Q: The target is the packaging protein of Microviridae, possibly a single domain: MILCKYTIYDSALEAYHQDYSLENDAIALRQFADMANEETQIAKNPEDYSLWRIGTFETTTGELTPEEPTCIAKAHERCDTIQKNKK

The starting antibody Fv is: VH: QVQLVQSGAEVKKPGASVKVSCKASGYRFILAEINWMRQAPGQGLEWMGWIFVYDEDLKYADKFQGRVTFTLDTSISTAYMELSRLRSDDTAVYYCARMRTGFFEYIDYWGQGTLVTVSS VL: DVVMTQSPLSLPVTLGQPASISCRSSQSLLNSNGNTLLHWYLQKPGQSPQLLIYKVSNRASGVPDRFSGSGSGTDFTLKISRVEAEDVGVYYCMQSLQEPLTFGQGTKLEIK

A model of the two together, with the target as the first chain:
Amino acid sequence: MILCKYTIYDSALEAYHQDYSLENDAIALRQFADMANEETQIAKNPEDYSLWRIGTFETTTGELTPEEPTCIAKAHERCDTIQKNKK
Amino acid sequence: QVQLVQSGAEVKKPGASVKVSCKASGYRFILAEINWMRQAPGQGLEWMGWIFVYDEDLKYADKFQGRVTFTLDTSISTAYMELSRLRSDDTAVYYCARMRTGFFEYIDYWGQGTLVTVSS
Amino acid sequence: DVVMTQSPLSLPVTLGQPASISCRSSQSLLNSNGNTLLHWYLQKPGQSPQLLIYKVSNRASGVPDRFSGSGSGTDFTLKISRVEAEDVGVYYCMQSLQEPLTFGQGTKLEIK
């Protein structure tokens, strides 16, 4: 099974949080959304935080494959490269 | 404080359409899921579907597929539900509600409801 | 669809006495992460529903300690240790494990 690798970027600190793995971008986005709507630093300073996909992990082989960081979400607006809405 | 404020009551004839608005405040609207429910007079609650604001991904309950449309205007933090080809058994109070879907997976805040009456 | 069955449907209670509402699901509400996705809502007269208890036993913010939830699998209970006048309304259980999201029929609590 392939898991996606995610991280959260804090632009005020110019640093990434510890990475984590989830099945897909939809799950990652919804967890990020929950954090942005709780009593968290993301909720307090949304313009500083963004969610990125940075690679994949294959659970059968143990293979980690880095990818160019893709913006999945910002806490205050959509990413510049966000895809068109599905209907 | 989270609020969901819905548009006012409407009276419609069979065959018409209705569009209910749901204006959100007190949270990050673009980072939330809005669910729609309805409640016929003296009856229980019925789920109609959801829309996730950020990517506009959505799901309609099978019963309403083909008659219901969810839309958004993020510039005014507002979600809309439109139900077409109205029948008398569509008379109900319609609710929007915020659902937590990441870690929590439950509905936490509801709008005040919008009565839609369908009568000839 | 997951069927949610509440008992009783009508619950007259003497003020200050305990009350108990049962909810049964047609299948287990336990998800793969170990969470049980059963929630309780109160609809007071003339109002929209409001969250009381999420994930079986967790009280929502501002909900008094006299409300408690318990249960597992398919059988769940909401308890009120001492009923107050403001507790009048219709109580719904709801499952969020599978779509469509489904509610119990409601239990109307009233002071006798």

Where do they meet?

A: The three heavy-chain binding loops cover mainly target L29 to E38, which is mostly helix, and target A73 to N85. No light-chain contacts appear. Numbering is sequential along each chain. Every structure and binding effect here is a model's prediction, presumably a reasonable guess, but not a measurement.

Q: The first round is heavy-chain I30L, where isoleucine rests against target E77. What happens?

A: Predicted affinity increases, and the mutation is kept. Leucine touches both target E77 and R78, and heavy-chain Y54 also reaches target E77. Branching farther from the backbone probably fits this loop better.

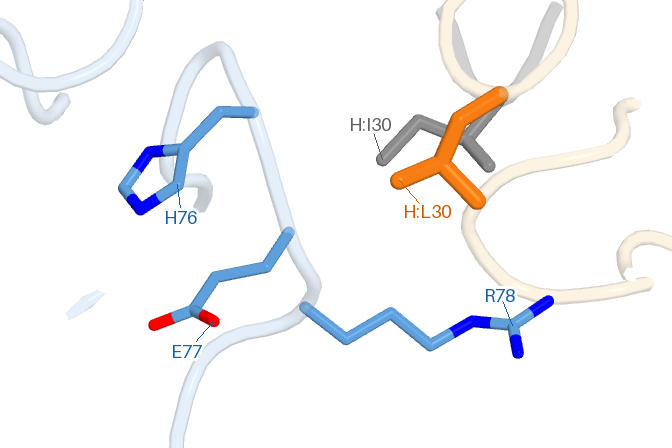
Heavy-chain I30L, with the old side chain gray, the new one orange, and target H76, E77 and R78 blue. These views use one predicted model apiece and draw its polar contacts as dashes; the text counts only contacts that most of the models share.

Q: What about heavy-chain L31M with Y54R? L31 contacts target A33, N37 and A75. Y54 lies against target L29, A73, E77, R78 and I82, and hydrogen-bonds to the target backbone.

A: Predicted binding falls far below the best design so far. The model cannot place the antibody reliably, and neither mutation can be blamed alone.

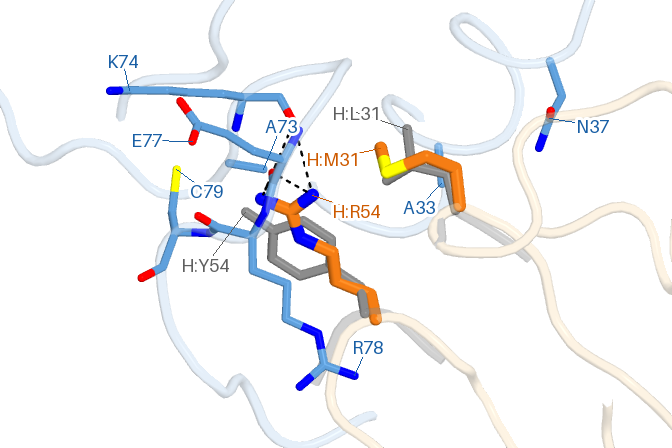
Heavy-chain L31M and Y54R near target A33, N37, A73 and R78.

Q: And heavy-chain L31Y alone, replacing that leucine beside target A33 and A75?

A: It is predicted to bind more weakly. No dependable arrangement emerges, though tyrosine may be too bulky for the space between these alanines.

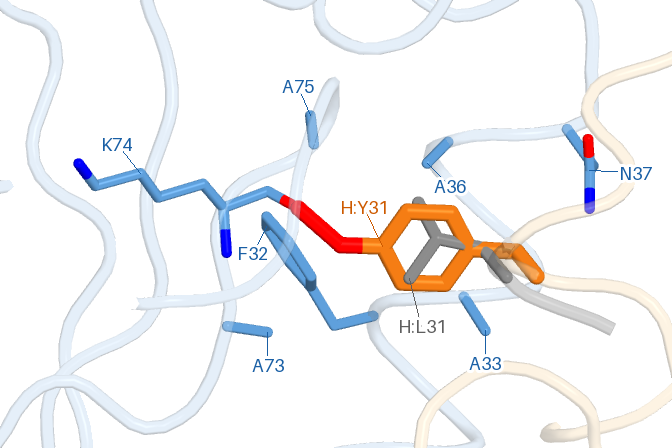
Heavy-chain L31Y with target A33, N37 and A75.

Q: Heavy-chain R28 touches target N37 and P46, hydrogen-bonding to N37 and the backbone of target A43. What does R28I do?

A: Predicted affinity increases greatly, making this the best design so far. Isoleucine keeps the backbone bond to target N37 and sits against target A36 and P46. That nonpolar patch may suit a compact, uncharged side chain better than arginine.

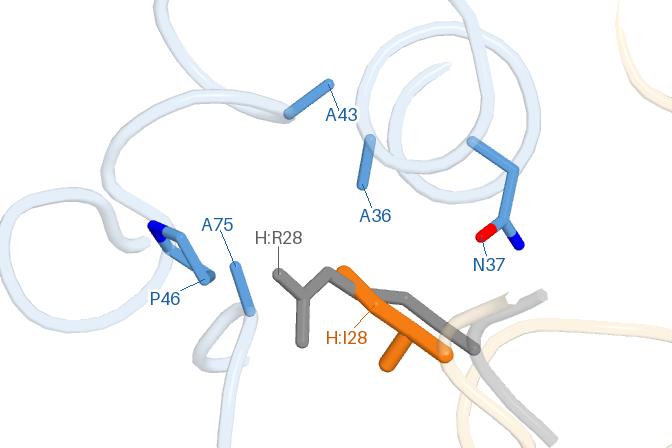
Heavy-chain R28I beside target A36, N37, A43 and P46.

Q: The next round replaces that isoleucine, heavy-chain I28N, and adds E56Y, where glutamate forms a salt bridge with target R78. The result?

A: The pair is predicted to bind more tightly, and both carry forward. Heavy-chain N28 retains the bond to target N37 and adds one to the backbone of target A75. Heavy-chain Y56 hydrogen-bonds to target R78 and lies along R78, I82 and K86. Either the added bond or the ring's broad contact could explain the gain.

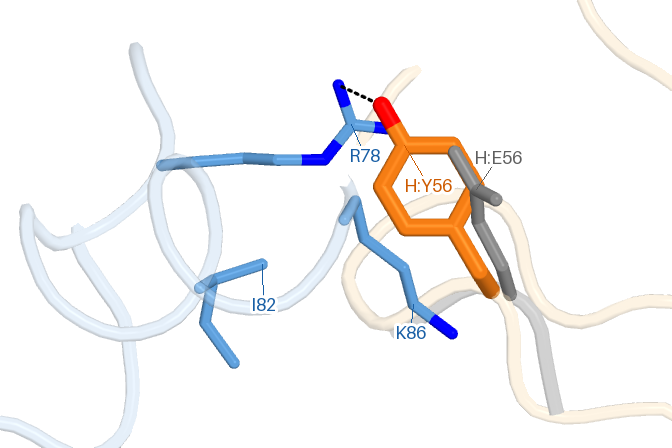
Heavy-chain E56Y with target R78, I82 and K86.

Q: How does heavy-chain Y54N fare? The tyrosine spans target L29 and I82 and bonds to the backbone of target K74, E77 and C79.

A: Predicted affinity decreases sharply, with no reliable placement. Asparagine is polar but probably too short to reproduce the ring's packing and hydrogen bonds.

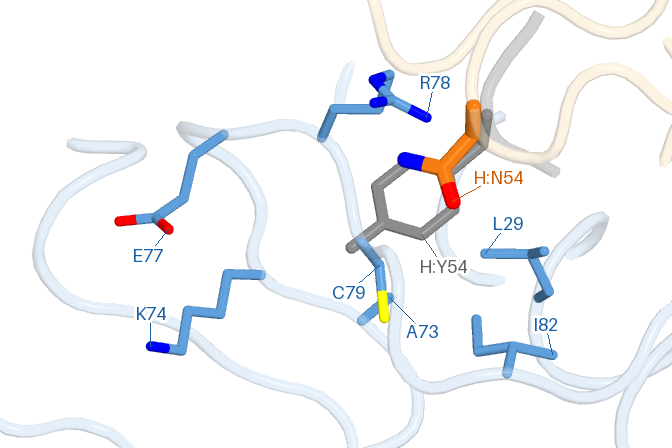
Heavy-chain Y54N among target L29, K74, E77, C79 and I82.

Q: Heavy-chain D55 touches target L29, while heavy-chain F104 touches target D34 and E38. What about D55R with F104H?

A: Predicted binding is greatly reduced. Arginine still meets target L29, but histidine only grazes target D34, and heavy-chain D57 loses its salt bridge to target R30. Charge repulsion and lost ring packing may both contribute.

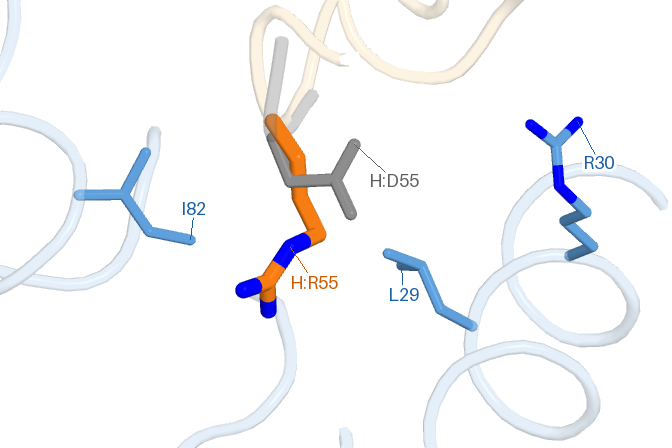
Heavy-chain D55R near target L29, R30 and I82.

Q: And heavy-chain R100F with F103L? R100 forms salt bridges with target D34 and E38, and F103 contacts target Q31 and D34.

A: This variant is predicted to bind far more weakly, and its position is uncertain. Losing the charge pairing is a plausible cause, but the two mutations are not separated.

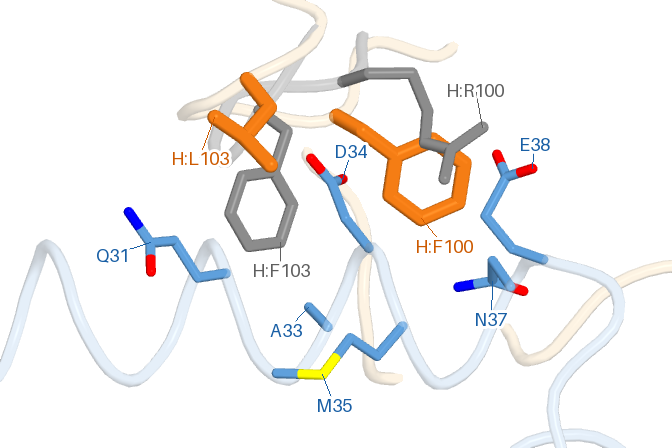
Heavy-chain R100F and F103L, overlaid on the earlier design's pose, with target Q31, D34 and E38.

Q: Suppose heavy-chain D55, beside target L29, changes alone, as D55Q?

A: Predicted affinity decreases. Glutamine keeps that contact, while target R30 switches its salt bridge from heavy-chain D57 to heavy-chain E33. The aspartate's negative charge may help hold this loop near target R30.

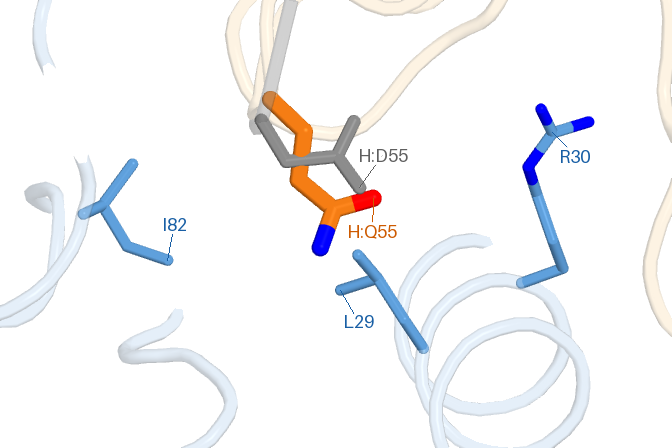
Heavy-chain D55Q with target L29, R30 and I82.

Q: Heavy-chain N28 hydrogen-bonds to target N37 and A75. What follows from N28E?

A: A large decrease in predicted affinity. The antibody shifts, glutamate only brushes target N37, A75 and H76, and heavy-chain L31 and F52 lose some packing. Since isoleucine and asparagine both feature in improved designs, this spot seems to prefer a neutral residue.

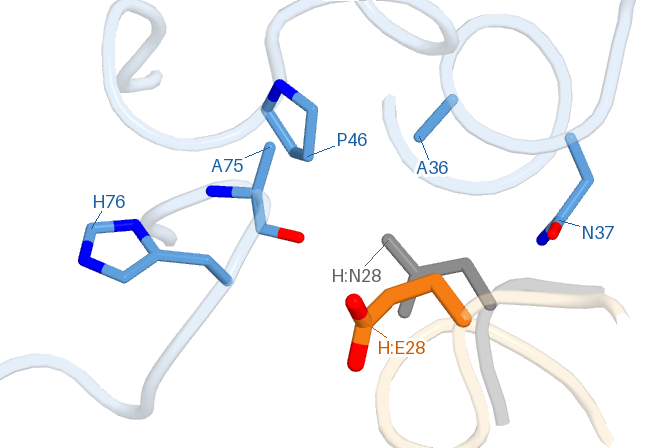
Heavy-chain N28E near target N37, A75 and H76.

Q: Heavy-chain R98 makes only glancing contact with target N37. Does R98S matter?

A: Predicted binding is reduced. Serine has no stable target contact, and heavy-chain R100 loses its salt bridge to target D34. The original arginine may act indirectly, by supporting the loop's shape.

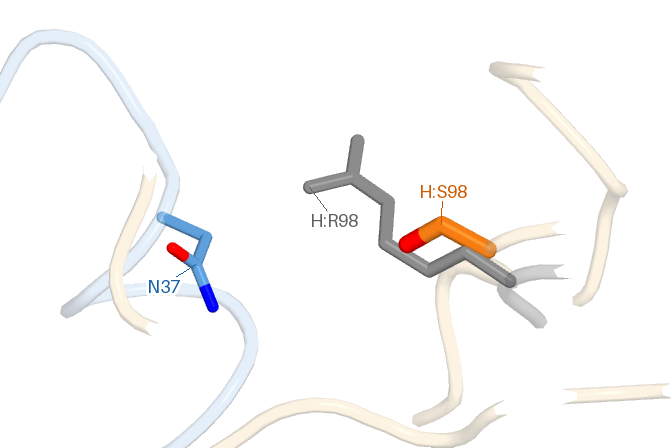
Heavy-chain R98S and target N37.

Q: What about heavy-chain F52N, where the ring covers target L29, R30 and A33?

A: It is predicted to bind much more weakly. Asparagine scarcely reaches target L29 and R30, suggesting that this helix face needs a large nonpolar partner.

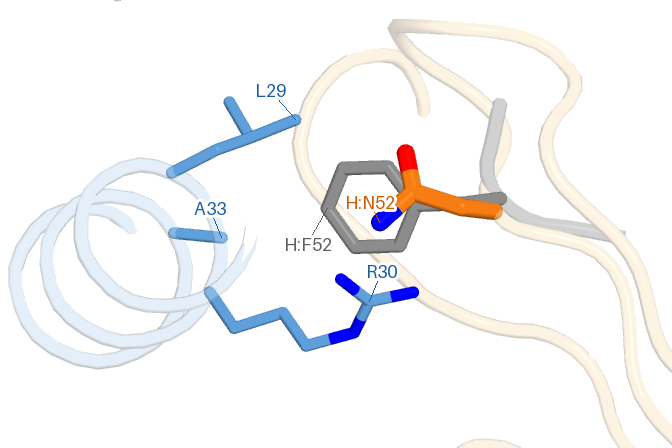
Heavy-chain F52N beside target L29, R30 and A33.

Q: This round makes heavy-chain R100Y alone, at the arginine paired with target D34 and E38. How does it compare?

A: Predicted affinity drops steeply. Tyrosine leans on target E38 but cannot form salt bridges, and heavy-chain F103 loses its hold on target Q31 and D34. Positive charge apparently anchors the loop at this acidic patch.

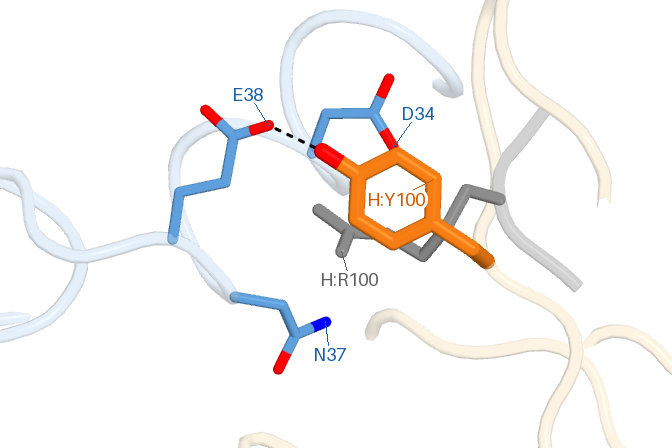
Heavy-chain R100Y with target D34, N37 and E38.

Q: Heavy-chain D57 pairs with target R30, and the heavy-chain G102 backbone bonds to target D34. What do D57N and G102T do together?

A: They strongly reduce predicted binding. Threonine adds hydrogen bonds to target R30, Q31 and D34, but asparagine makes no lasting contact, and heavy-chain R100 and F103 each lose a hydrogen bond to target D34. The missing charge, a distorted loop, or both may outweigh the new bonds.

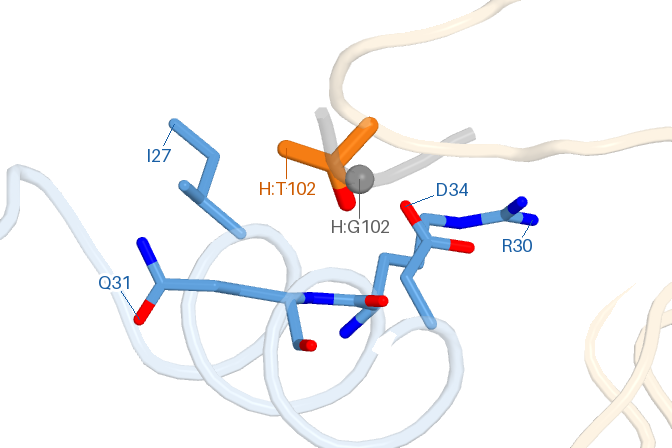
Heavy-chain G102T near target R30, Q31 and D34.

Q: And heavy-chain V53D, where valine's backbone bonds to target R78?

A: Predicted affinity decreases greatly. Aspartate keeps the bond and even adds a salt bridge to target R78, while heavy-chain F104 loses contact with target D34 and E38. The local contacts do not explain so large a loss.

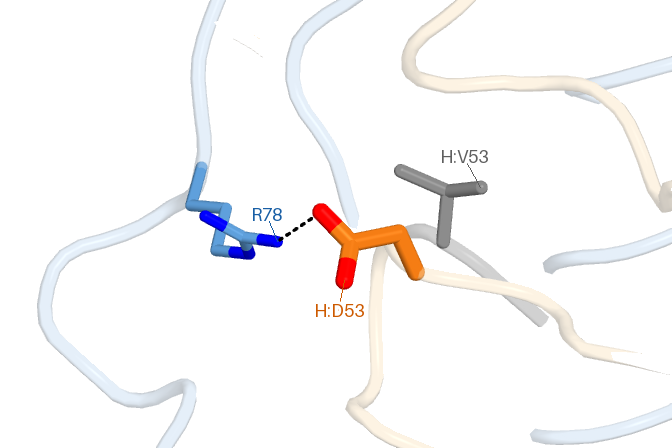
Heavy-chain V53D and target R78.

Q: What of heavy-chain Y54L with F103Y? Y54 bonds to the backbone around target E77, and F103 rests on target Q31 and D34.

A: Much weaker binding is predicted, with no trustworthy geometry. Leucine lacks tyrosine's ring and hydroxyl, which may matter, although F103Y could also contribute.

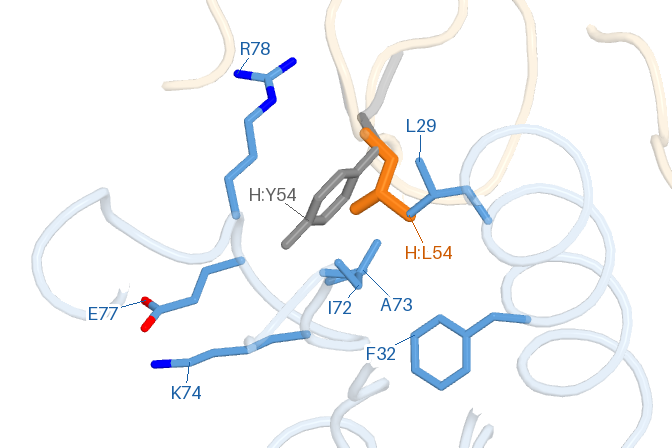
Heavy-chain Y54L among target L29, A73, K74, E77 and R78.

Q: Heavy-chain Y27 touches target N37, and heavy-chain L31 nestles among target F32, A33, A36 and A75. How do Y27L and L31V fare?

A: Predicted binding is reduced by a wide margin. The new leucine hardly meets target N37, and valine retains only target A33. Both smaller side chains probably leave gaps, though their shares of the loss are unknown.

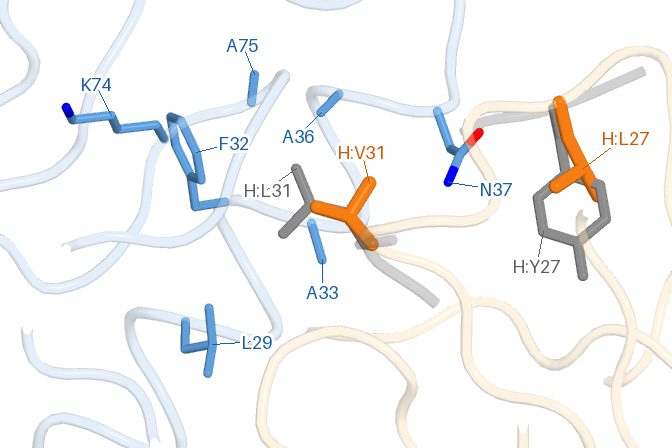
Heavy-chain Y27L and L31V with target F32, A33, A36, N37 and A75.

Q: Which design is best overall?

A: The one from round five, carrying heavy-chain R28N, I30L and E56Y relative to the start, and predicted to bind far more tightly than the starting design: VH: QVQLVQSGAEVKKPGASVKVSCKASGYNFLLAEINWMRQAPGQGLEWMGWIFVYDYDLKYADKFQGRVTFTLDTSISTAYMELSRLRSDDTAVYYCARMRTGFFEYIDYWGQGTLVTVSS VL: DVVMTQSPLSLPVTLGQPASISCRSSQSLLNSNGNTLLHWYLQKPGQSPQLLIYKVSNRASGVPDRFSGSGSGTDFTLKISRVEAEDVGVYYCMQSLQEPLTFGQGTKLEIK

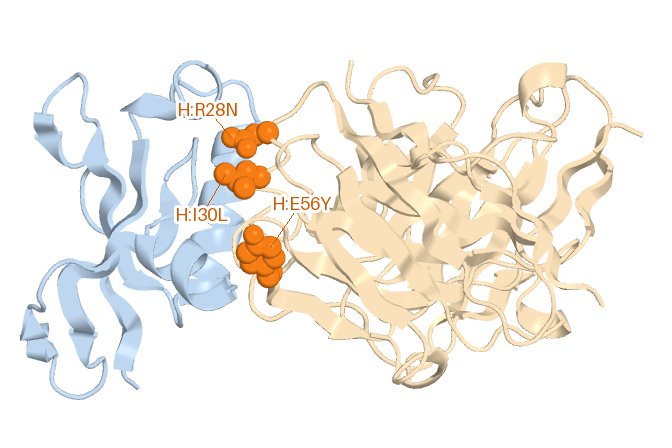
The final complex, with the target pale blue, the binder pale orange, and side chains that differ from the start as orange spheres.

Q: What does this target want from a binder?

A: The predictions favor close-fitting nonpolar and aromatic side chains: heavy-chain L31 and F52 against the target helix, and heavy-chain L30, Y54 and Y56 around target R78, with the tyrosines also supplying hydrogen bonds. Heavy-chain position 28 does best uncharged.

They also favor matched charges, with heavy-chain R100 facing target D34 and E38, and heavy-chain D55 and D57 near target R30. Heavy-chain V53 and R98 are best retained, as are Y27, G102, F103 and F104, though evidence for those four and D57 comes only from paired mutations.

They disfavor shrinking the aromatic anchors, resizing heavy-chain L31, removing the matched charges, or placing acids at heavy-chain 28 or 53. An extra salt bridge or hydrogen bond does not ensure higher predicted affinity when contacts elsewhere are lost.